Researcher: This site on a RidA family protein mixes exposed backbone, which needs precisely placed hydrogen-bond partners, with greasy side chains set among charged ones. How can a nanobody satisfy both?

The target sequence is: MPIKHYNFDNLPKGGPYSHLVEAHGFLFISGVIPIDITKNVVIHDDIAKATELVLNNIKLIIENAGSTMQNIVKITVYLKDMEYFQQMNEIYKKFFPSNPPSRTCIGVADLPAGAPIEIDAIAIR

The starting nanobody is: EVQLVESGGGLVQTGDSLRLSCAASGSGGTYLTMAWFRQAPGKQRELVARVRFPDNTDYADFAKVRFTISRDTAKQTVYLQMSSLRPEDTAVYYCAVPYAGETYWGQGTQVTVSS

Predicted complex (target, then binder):
Amino acid sequence: MPIKHYNFDNLPKGGPYSHLVEAHGFLFISGVIPIDITKNVVIHDDIAKATELVLNNIKLIIENAGSTMQNIVKITVYLKDMEYFQQMNEIYKKFFPSNPPSRTCIGVADLPAGAPIEIDAIAIR
Amino acid sequence: EVQLVESGGGLVQTGDSLRLSCAASGSGGTYLTMAWFRQAPGKQRELVARVRFPDNTDYADFAKVRFTISRDTAKQTVYLQMSSLRPEDTAVYYCAVPYAGETYWGQGTQVTVSS
């Protein structure tokens, strides 16, 4: 089966990667940072809004590829500061009210464009 | 509000180099796009160079070989390195940032190149 690359014009892509790559029934979603295209900024100072924006963009990516958030099997959350963990979780749980995917959450030294959060995902078709 | 502060202009001779800087503030985040424009006396303002997240650059034809745009994302500062300057590069150079549907401009910095 061929490898399929998905890129979406309504989402920014600023490097040598695809928004989503499909192979063998798996969907690999590149890390998403909280880009607000309308304002032309990466959001830094509102972790709840940043988390919501990232997860909404992941939702758009996976749905445009023909799958759903319920088909996500793995989430990795990268936080610039672990003090964000509780606020991130309050938003995160709204996107996964039942049967949440497996998850790793780690604190990191830095993220692209100084983002406070980045999330990647693996899903099935 | 977006605030833009340009610096680095001045009077130089043909063949010299200059580095322009523009510090941006006021968004609560990192700007995706920052640009340099210039306006010579009696002419319309024209794009010189643009950088888009993460590091994609565009140049006007006159700038492609001699000018380099770059930025420091942590400082929200965009730079224009100008080399092999010519009298026709004499202009006010403006920093520009699109934000929330509007374009914000600095006050400009004068570059004057004598023959």

Modeller: Every structure and outcome here is a computed prediction, untested by experiment. Numbering runs sequentially along each chain, with no antibody scheme. At the start, the binder's CDR1 loop hydrogen-bonds along the target from Asn40 to His44, CDR2 covers Gly14, Ile33 and Ile35, and CDR3 lies against Lys39.

Researcher: What do Gly29Met, Phe53Trp and Tyr99Trp do together? Gly29 grazes target Val42 and His44, Phe53 packs on Ile33, Ile35 and Ala113, and Tyr99 on Lys39 and Val41.

Modeller: Predicted affinity falls, and no reliable pose emerges. All three side chains grow, so crowding is plausible, but none can be singled out.

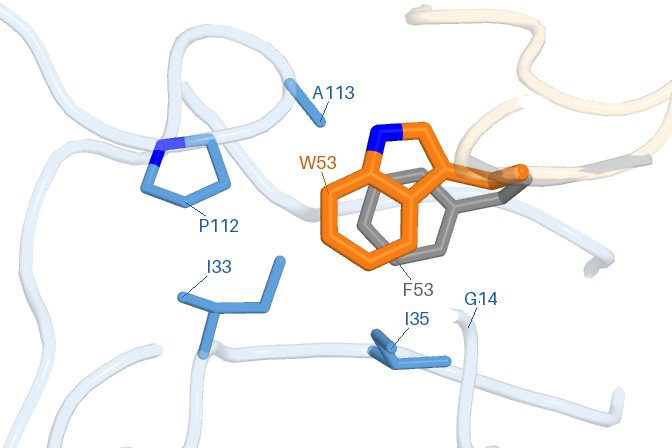
Phe53Trp laid onto the baseline pose near target Ile33, Ile35 and Ala113, with the old side chain gray, the new one orange and target residues blue. These views use one predicted model apiece and draw its polar contacts as dashes; only those that persist from model to model count as bonds in the text.

Researcher: And Tyr99Val, replacing the CDR3 ring on target Lys39 and Val41?

Modeller: Predicted affinity rises, making this the baseline. Valine keeps only Lys39. Binder Ala100 moves its backbone bond from target Lys39 to Thr38, and binder Gly28 gains one to Asp45, so the benefit may come from the loops resettling.

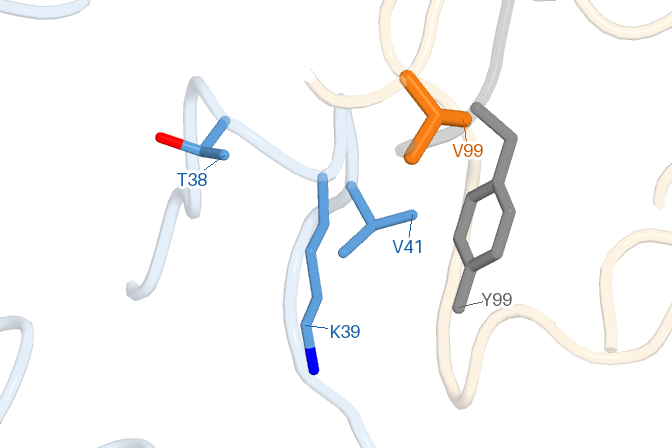
Tyr99Val with target Thr38, Lys39 and Val41.

Researcher: Leu32 in CDR1 packs on target Ile35, Asn40 and Val41 and pairs backbones with Asn40. What about Leu32Gln?

Modeller: Predicted affinity falls sharply, with no dependable pose. A polar amide probably suits those greasy neighbours poorly.

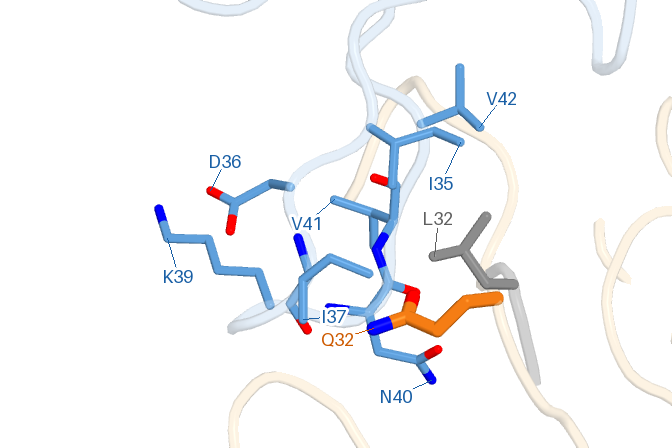
Leu32Gln laid onto the baseline pose near target Ile35, Asn40 and Val41.

Researcher: Take Gly28Asn, Pro98Ser and Val99Leu. Gly28 pairs backbones with target His44 and Asp45, Pro98 bonds to Asn40, and Val99 touches Lys39.

Modeller: The fall in predicted affinity is large, and the pose is uncertain. Replacing glycine and proline could alter both loops' shapes, though the leucine may also contribute.

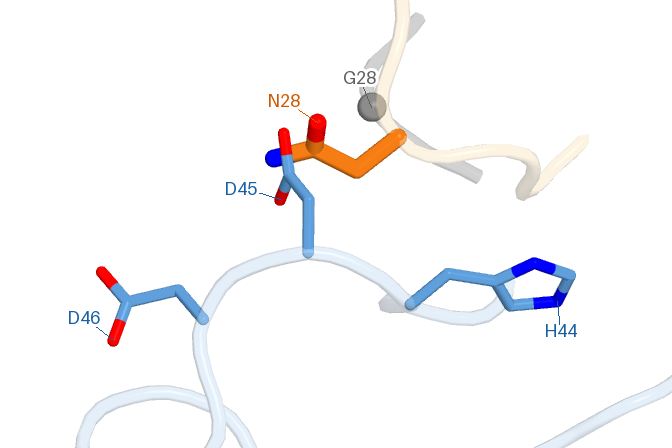
Gly28Asn laid onto the baseline pose near target His44 and Asp45.

Researcher: In CDR2, Pro54 rests on target Gly14. How does Pro54Leu fare?

Modeller: Predicted affinity rises, and the change is kept. Leucine still covers Gly14. Binder Phe53 trades target Gly14 and Ala113 for Pro12 and Lys13, while binder Asn56 gains a bond to the Gly14 backbone. Removing proline's constraint may let CDR2 fit better.

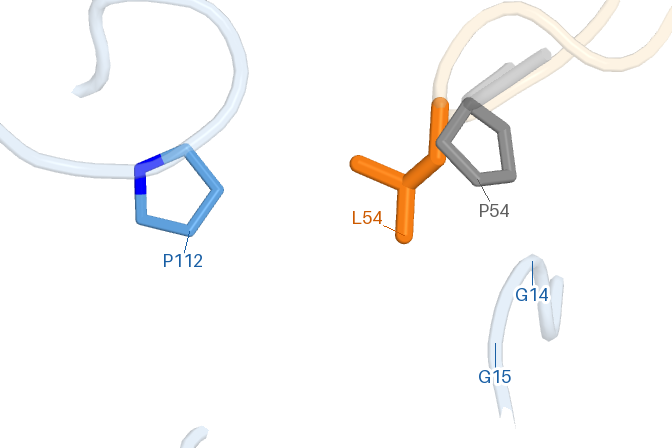
Pro54Leu with target Gly14, Gly15 and Pro112.

Researcher: Thr30 pairs backbones with target Val42 and hydrogen-bonds to His44 and the Ala113 backbone. What follows from Thr30Trp?

Modeller: A steep fall in predicted affinity, without a trustworthy pose. Tryptophan lacks threonine's hydroxyl and is probably too big for this spot.

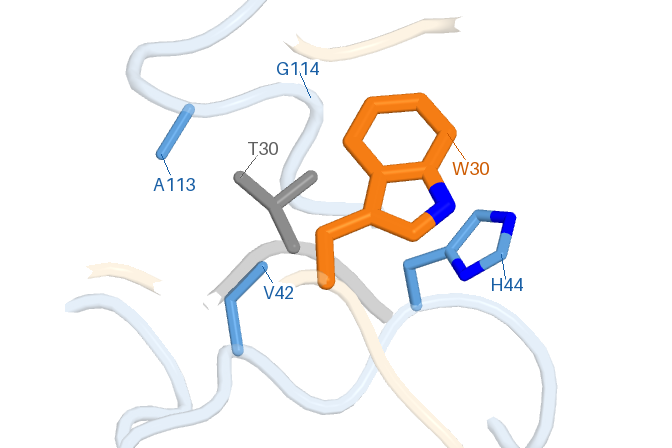
Thr30Trp with target Val42, His44 and Ala113.

Researcher: And Tyr31Phe, where the tyrosine lies on target Asn40 and Val41?

Modeller: Predicted affinity is about level, so the baseline stays. Phenylalanine retains the Asn40 contact, and the hydroxyl seems dispensable.

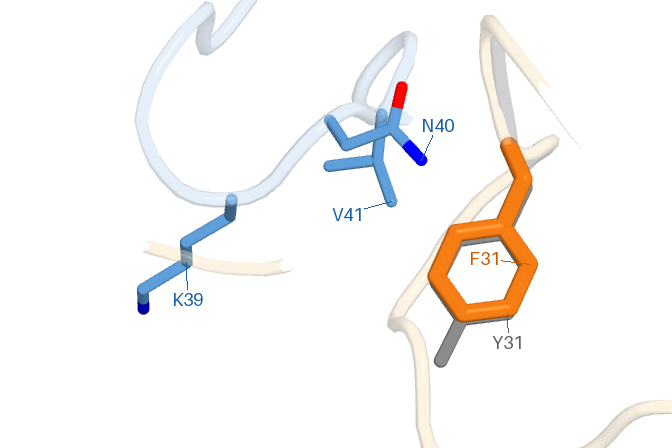
Tyr31Phe with target Asn40 and Val41.

Researcher: Consider Gly29Trp, Val99Tyr and Gly101Lys. Gly29 skims target Val42 and His44, Val99 touches Lys39, and Gly101 has no lasting partner.

Modeller: Predicted affinity rises, and all three carry forward. Trp29 packs on target Val41 and Ile43, the restored Tyr99 covers Lys39 and Val41, and binder Ala100 bonds to Lys39 again. Lys101 makes no stable contact. Covering the strand's greasy side chains may help, but this variant cannot divide the credit.

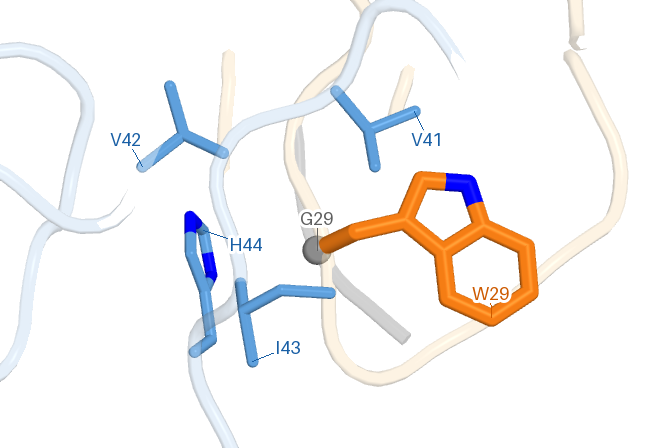
Gly29Trp with target Val41 and Ile43.

Researcher: What about Gly28Pro, Asn56Arg and Tyr99Trp? Gly28 bonds to target His44 and Asp45, Asn56 to Gly14, and Tyr99 packs on Lys39 and Val41.

Modeller: Predicted affinity falls a long way, and the binder has no clear placement. Proline lacks a backbone NH and arginine is much longer than asparagine, but any of the three could be responsible.

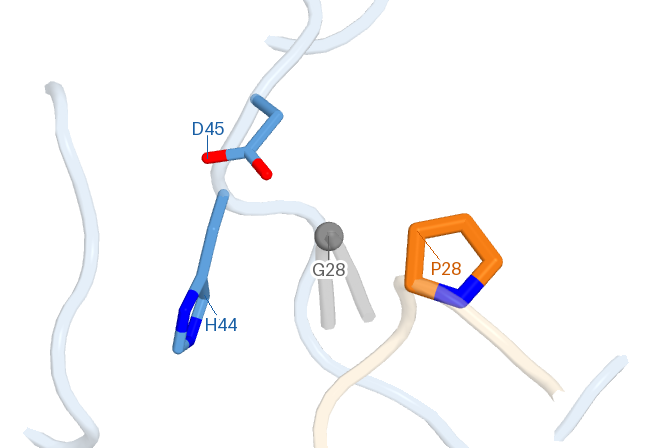
Gly28Pro laid onto the baseline pose near target His44 and Asp45.

Researcher: And Tyr99Leu alone, at that contact with target Lys39 and Val41?

Modeller: Predicted affinity falls heavily. Leucine only brushes Lys39 and Asn40, and binder Ala100 loses its bond to Lys39. Valine was favored in an earlier setting, so the position seems sensitive to shape and context, without strictly needing a ring.

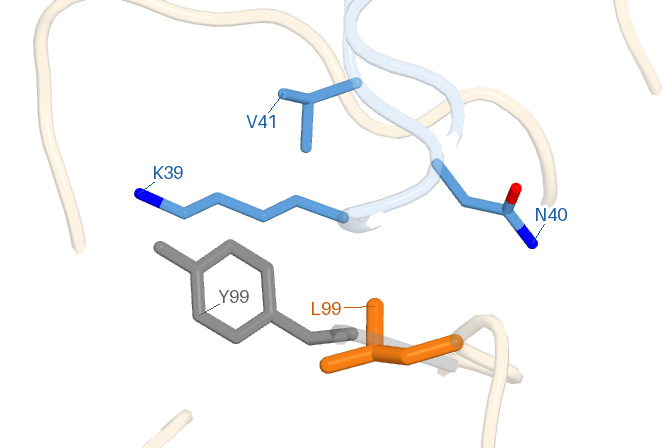
Tyr99Leu with target Lys39, Asn40 and Val41.

Researcher: Phe53 now contacts target Pro12, Lys13, Gly14, Ile33 and Ile35. What does Phe53Met do?

Modeller: It brings a large fall in predicted affinity and no convincing pose. Flexible methionine probably cannot fill this hollow as a flat ring does.

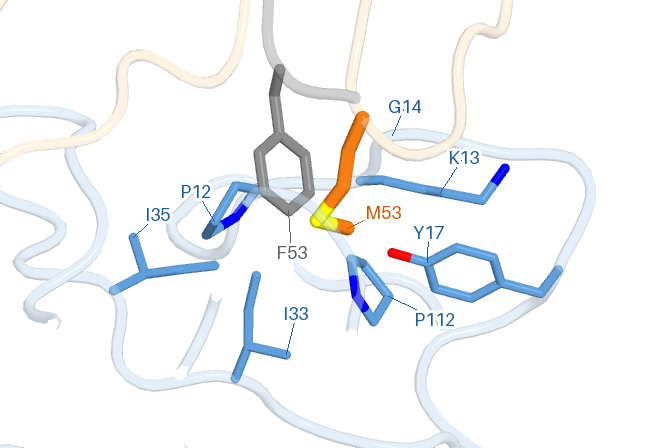
Phe53Met with target Pro12, Gly14, Ile33 and Ile35.

Researcher: Asn56 hydrogen-bonds to the backbone of target Gly14. How about Asn56Leu?

Modeller: Predicted affinity falls markedly. Leucine finds no steady partner, and binder Gly28 loses its bond to Asp45. Leucine is similar in size, so the missing amide is the likely cause.

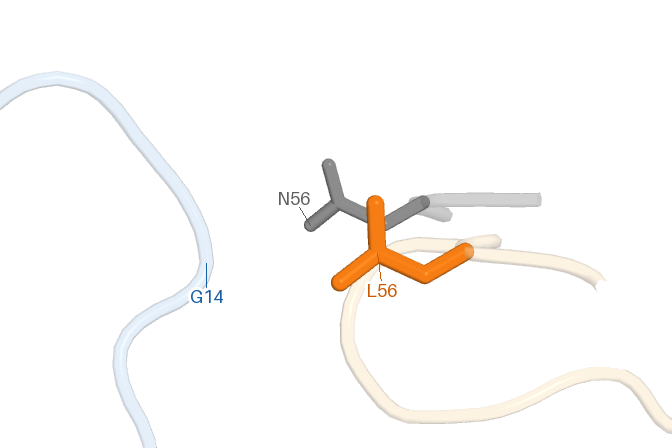
Asn56Leu with target Gly14.

Researcher: And Trp29Val, where the indole lies on target Val41 and Ile43?

Modeller: Predicted affinity falls steeply, leaving the pose unresolved. Valine may be too short to cover that surface, and its branching may strain a position that originally held glycine.

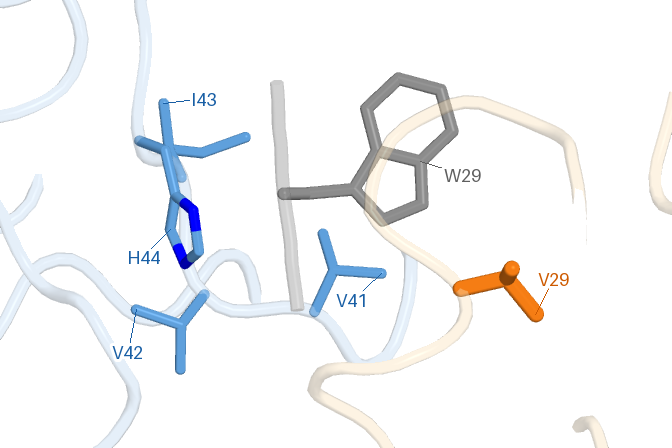
Trp29Val laid onto the baseline pose near target Val41 and Ile43.

Researcher: Leu54 sits on target Gly14. What happens with Leu54Ile?

Modeller: Again the fall in predicted affinity is large, with no reliable pose. The two are equally greasy, so branching next to the backbone may disturb CDR2.

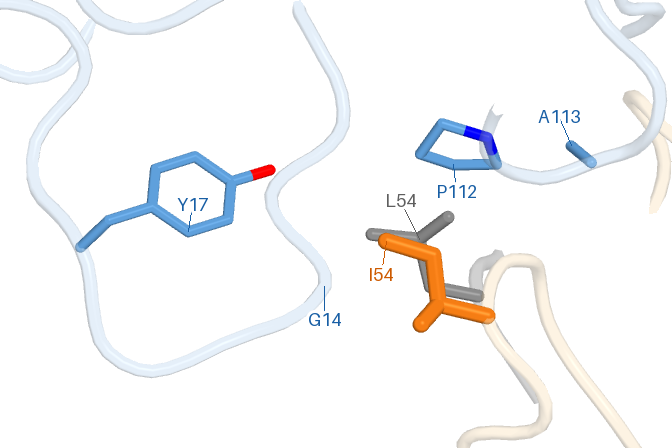
Leu54Ile laid onto the baseline pose near target Gly14 and Tyr17.

Researcher: Ser27 in CDR1 only grazes target Asp45. What of Ser27Ile?

Modeller: Predicted affinity falls sharply. The binder takes a different pose, with isoleucine on target Ile37. The slight original contact does not explain so large an effect.

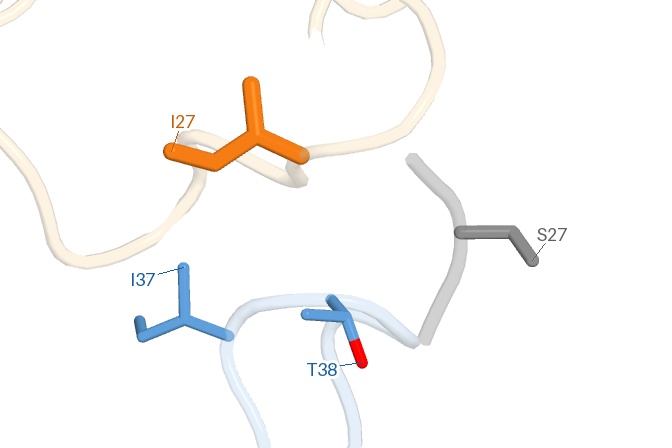
Ser27Ile near target Ile37 and Thr38, with the old binder laid onto the new pose.

Researcher: How does Tyr31Phe do on this baseline, where the tyrosine packs on target Val41?

Modeller: Predicted affinity rises, and this becomes the baseline. Phenylalanine touches Asn40 and Val41 only lightly, so contacts do not explain the gain. The same change was neutral earlier, which suggests that its surroundings matter.

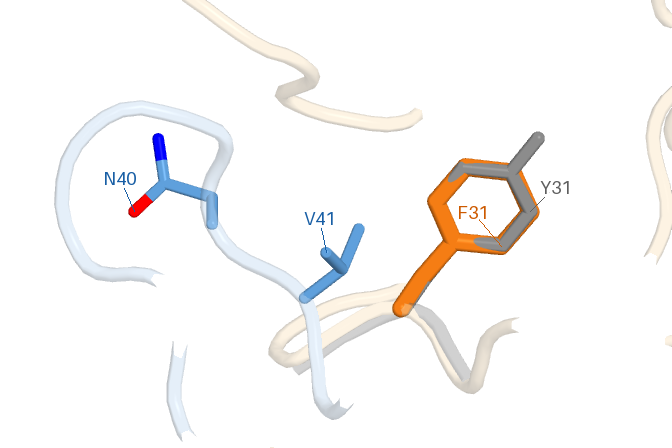
Tyr31Phe with target Asn40 and Val41.

Researcher: Take Gly28Ser, Trp29Tyr and Phe53Tyr. Gly28 bonds to target His44, Trp29 covers Val41, and Phe53 fills its hollow, now reaching Val42.

Modeller: Predicted affinity falls greatly, although the three positions keep every contact except Val42. A hydroxyl in the greasy hollow could be costly, as could losing glycine, but neither is isolated.

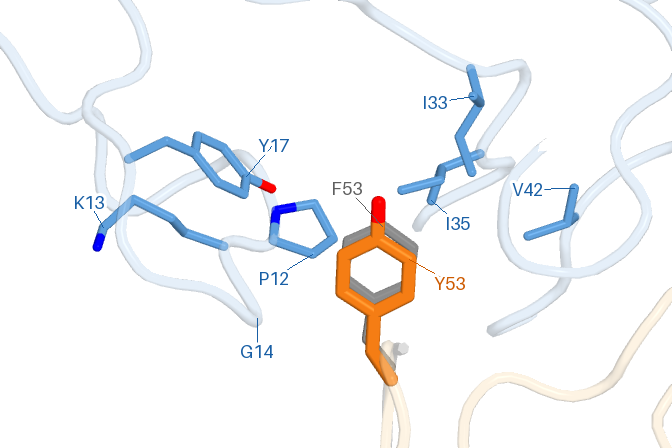
Phe53Tyr with target Pro12, Ile33, Ile35 and Val42.

Researcher: And Trp29Tyr, Leu54Phe and Lys101Gly? Trp29 touches target Val41, Leu54 touches Gly14, and Lys101 has no regular partner.

Modeller: Predicted affinity falls. Tyr29 keeps Val41, Phe54 adds Tyr17 and Pro112, and Gly101 brushes Thr38. However, binder Thr30 loses its backbone bond to His44 and its bond to Ala113, which may outweigh the added packing. Which change causes that is unclear.

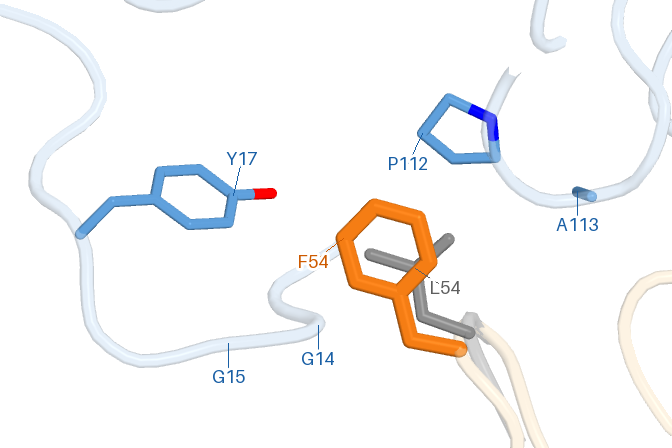
Leu54Phe with target Gly14, Tyr17 and Pro112.

Researcher: Leu32 packs on target Asn40 and Val41 and still pairs backbones with Asn40. What about Leu32Phe?

Modeller: Predicted affinity falls substantially. The ring adds Ile35, Ile37 and Val42, but binder Thr30 loses those same two bonds and binder Tyr99 leaves Val41. The extra bulk probably pushes its neighbours out of position.

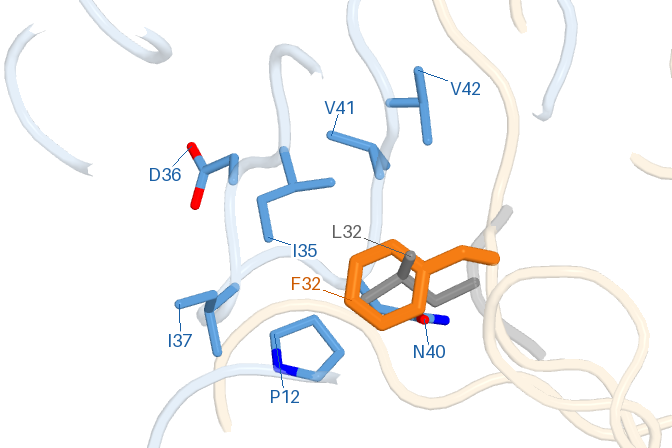
Leu32Phe with target Ile35, Ile37, Asn40 and Val42.

Researcher: Which design comes out best overall?

Modeller: The one carrying Gly29Trp, Tyr31Phe, Pro54Leu and Gly101Lys. Its predicted affinity is far above the start's, and its interface is modelled with confidence.

Its sequence is: EVQLVESGGGLVQTGDSLRLSCAASGSGWTFLTMAWFRQAPGKQRELVARVRFLDNTDYADFAKVRFTISRDTAKQTVYLQMSSLRPEDTAVYYCAVPYAKETYWGQGTQVTVSS

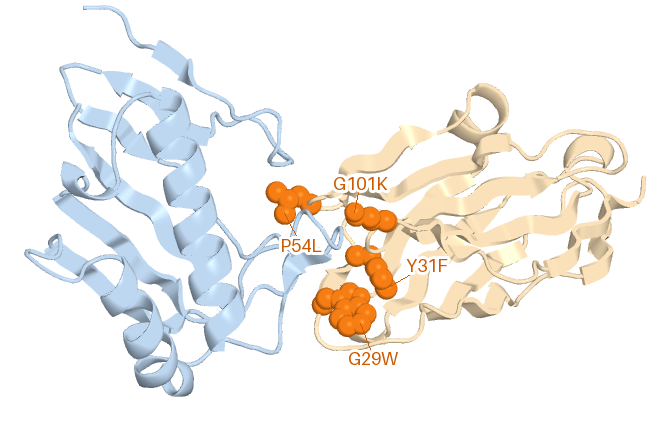
The final complex, with the target pale blue, the binder pale orange and side chains that differ from the start as orange spheres.

Researcher: So what does this target want from a binder?

Modeller: The predictions favor backbone pairing, from binder Gly28, Thr30, Leu32 and Ala100 to target His44, Val42, Asn40 and Lys39 respectively. They also favor small polar side chains at two spots, with binder Thr30 bonding to His44 and Ala113, and binder Asn56 to Gly14.

Around those bonds they favor closely fitted packing. Binder Trp29, Leu32 and Tyr99 gather on target Val41, Phe53 fills the hollow by Ile33 and Ile35, and Leu54 covers Gly14. Binder position 31 does best as phenylalanine in the final setting.

They disfavor polarity or extra bulk at binder position 32, a large ring at 30, methionine at 53, leucine at 56 or 99, and valine or isoleucine at 27, 29 and 54 where tried. Added packing is a poor predicted trade when it displaces the hydrogen bonds of Thr30.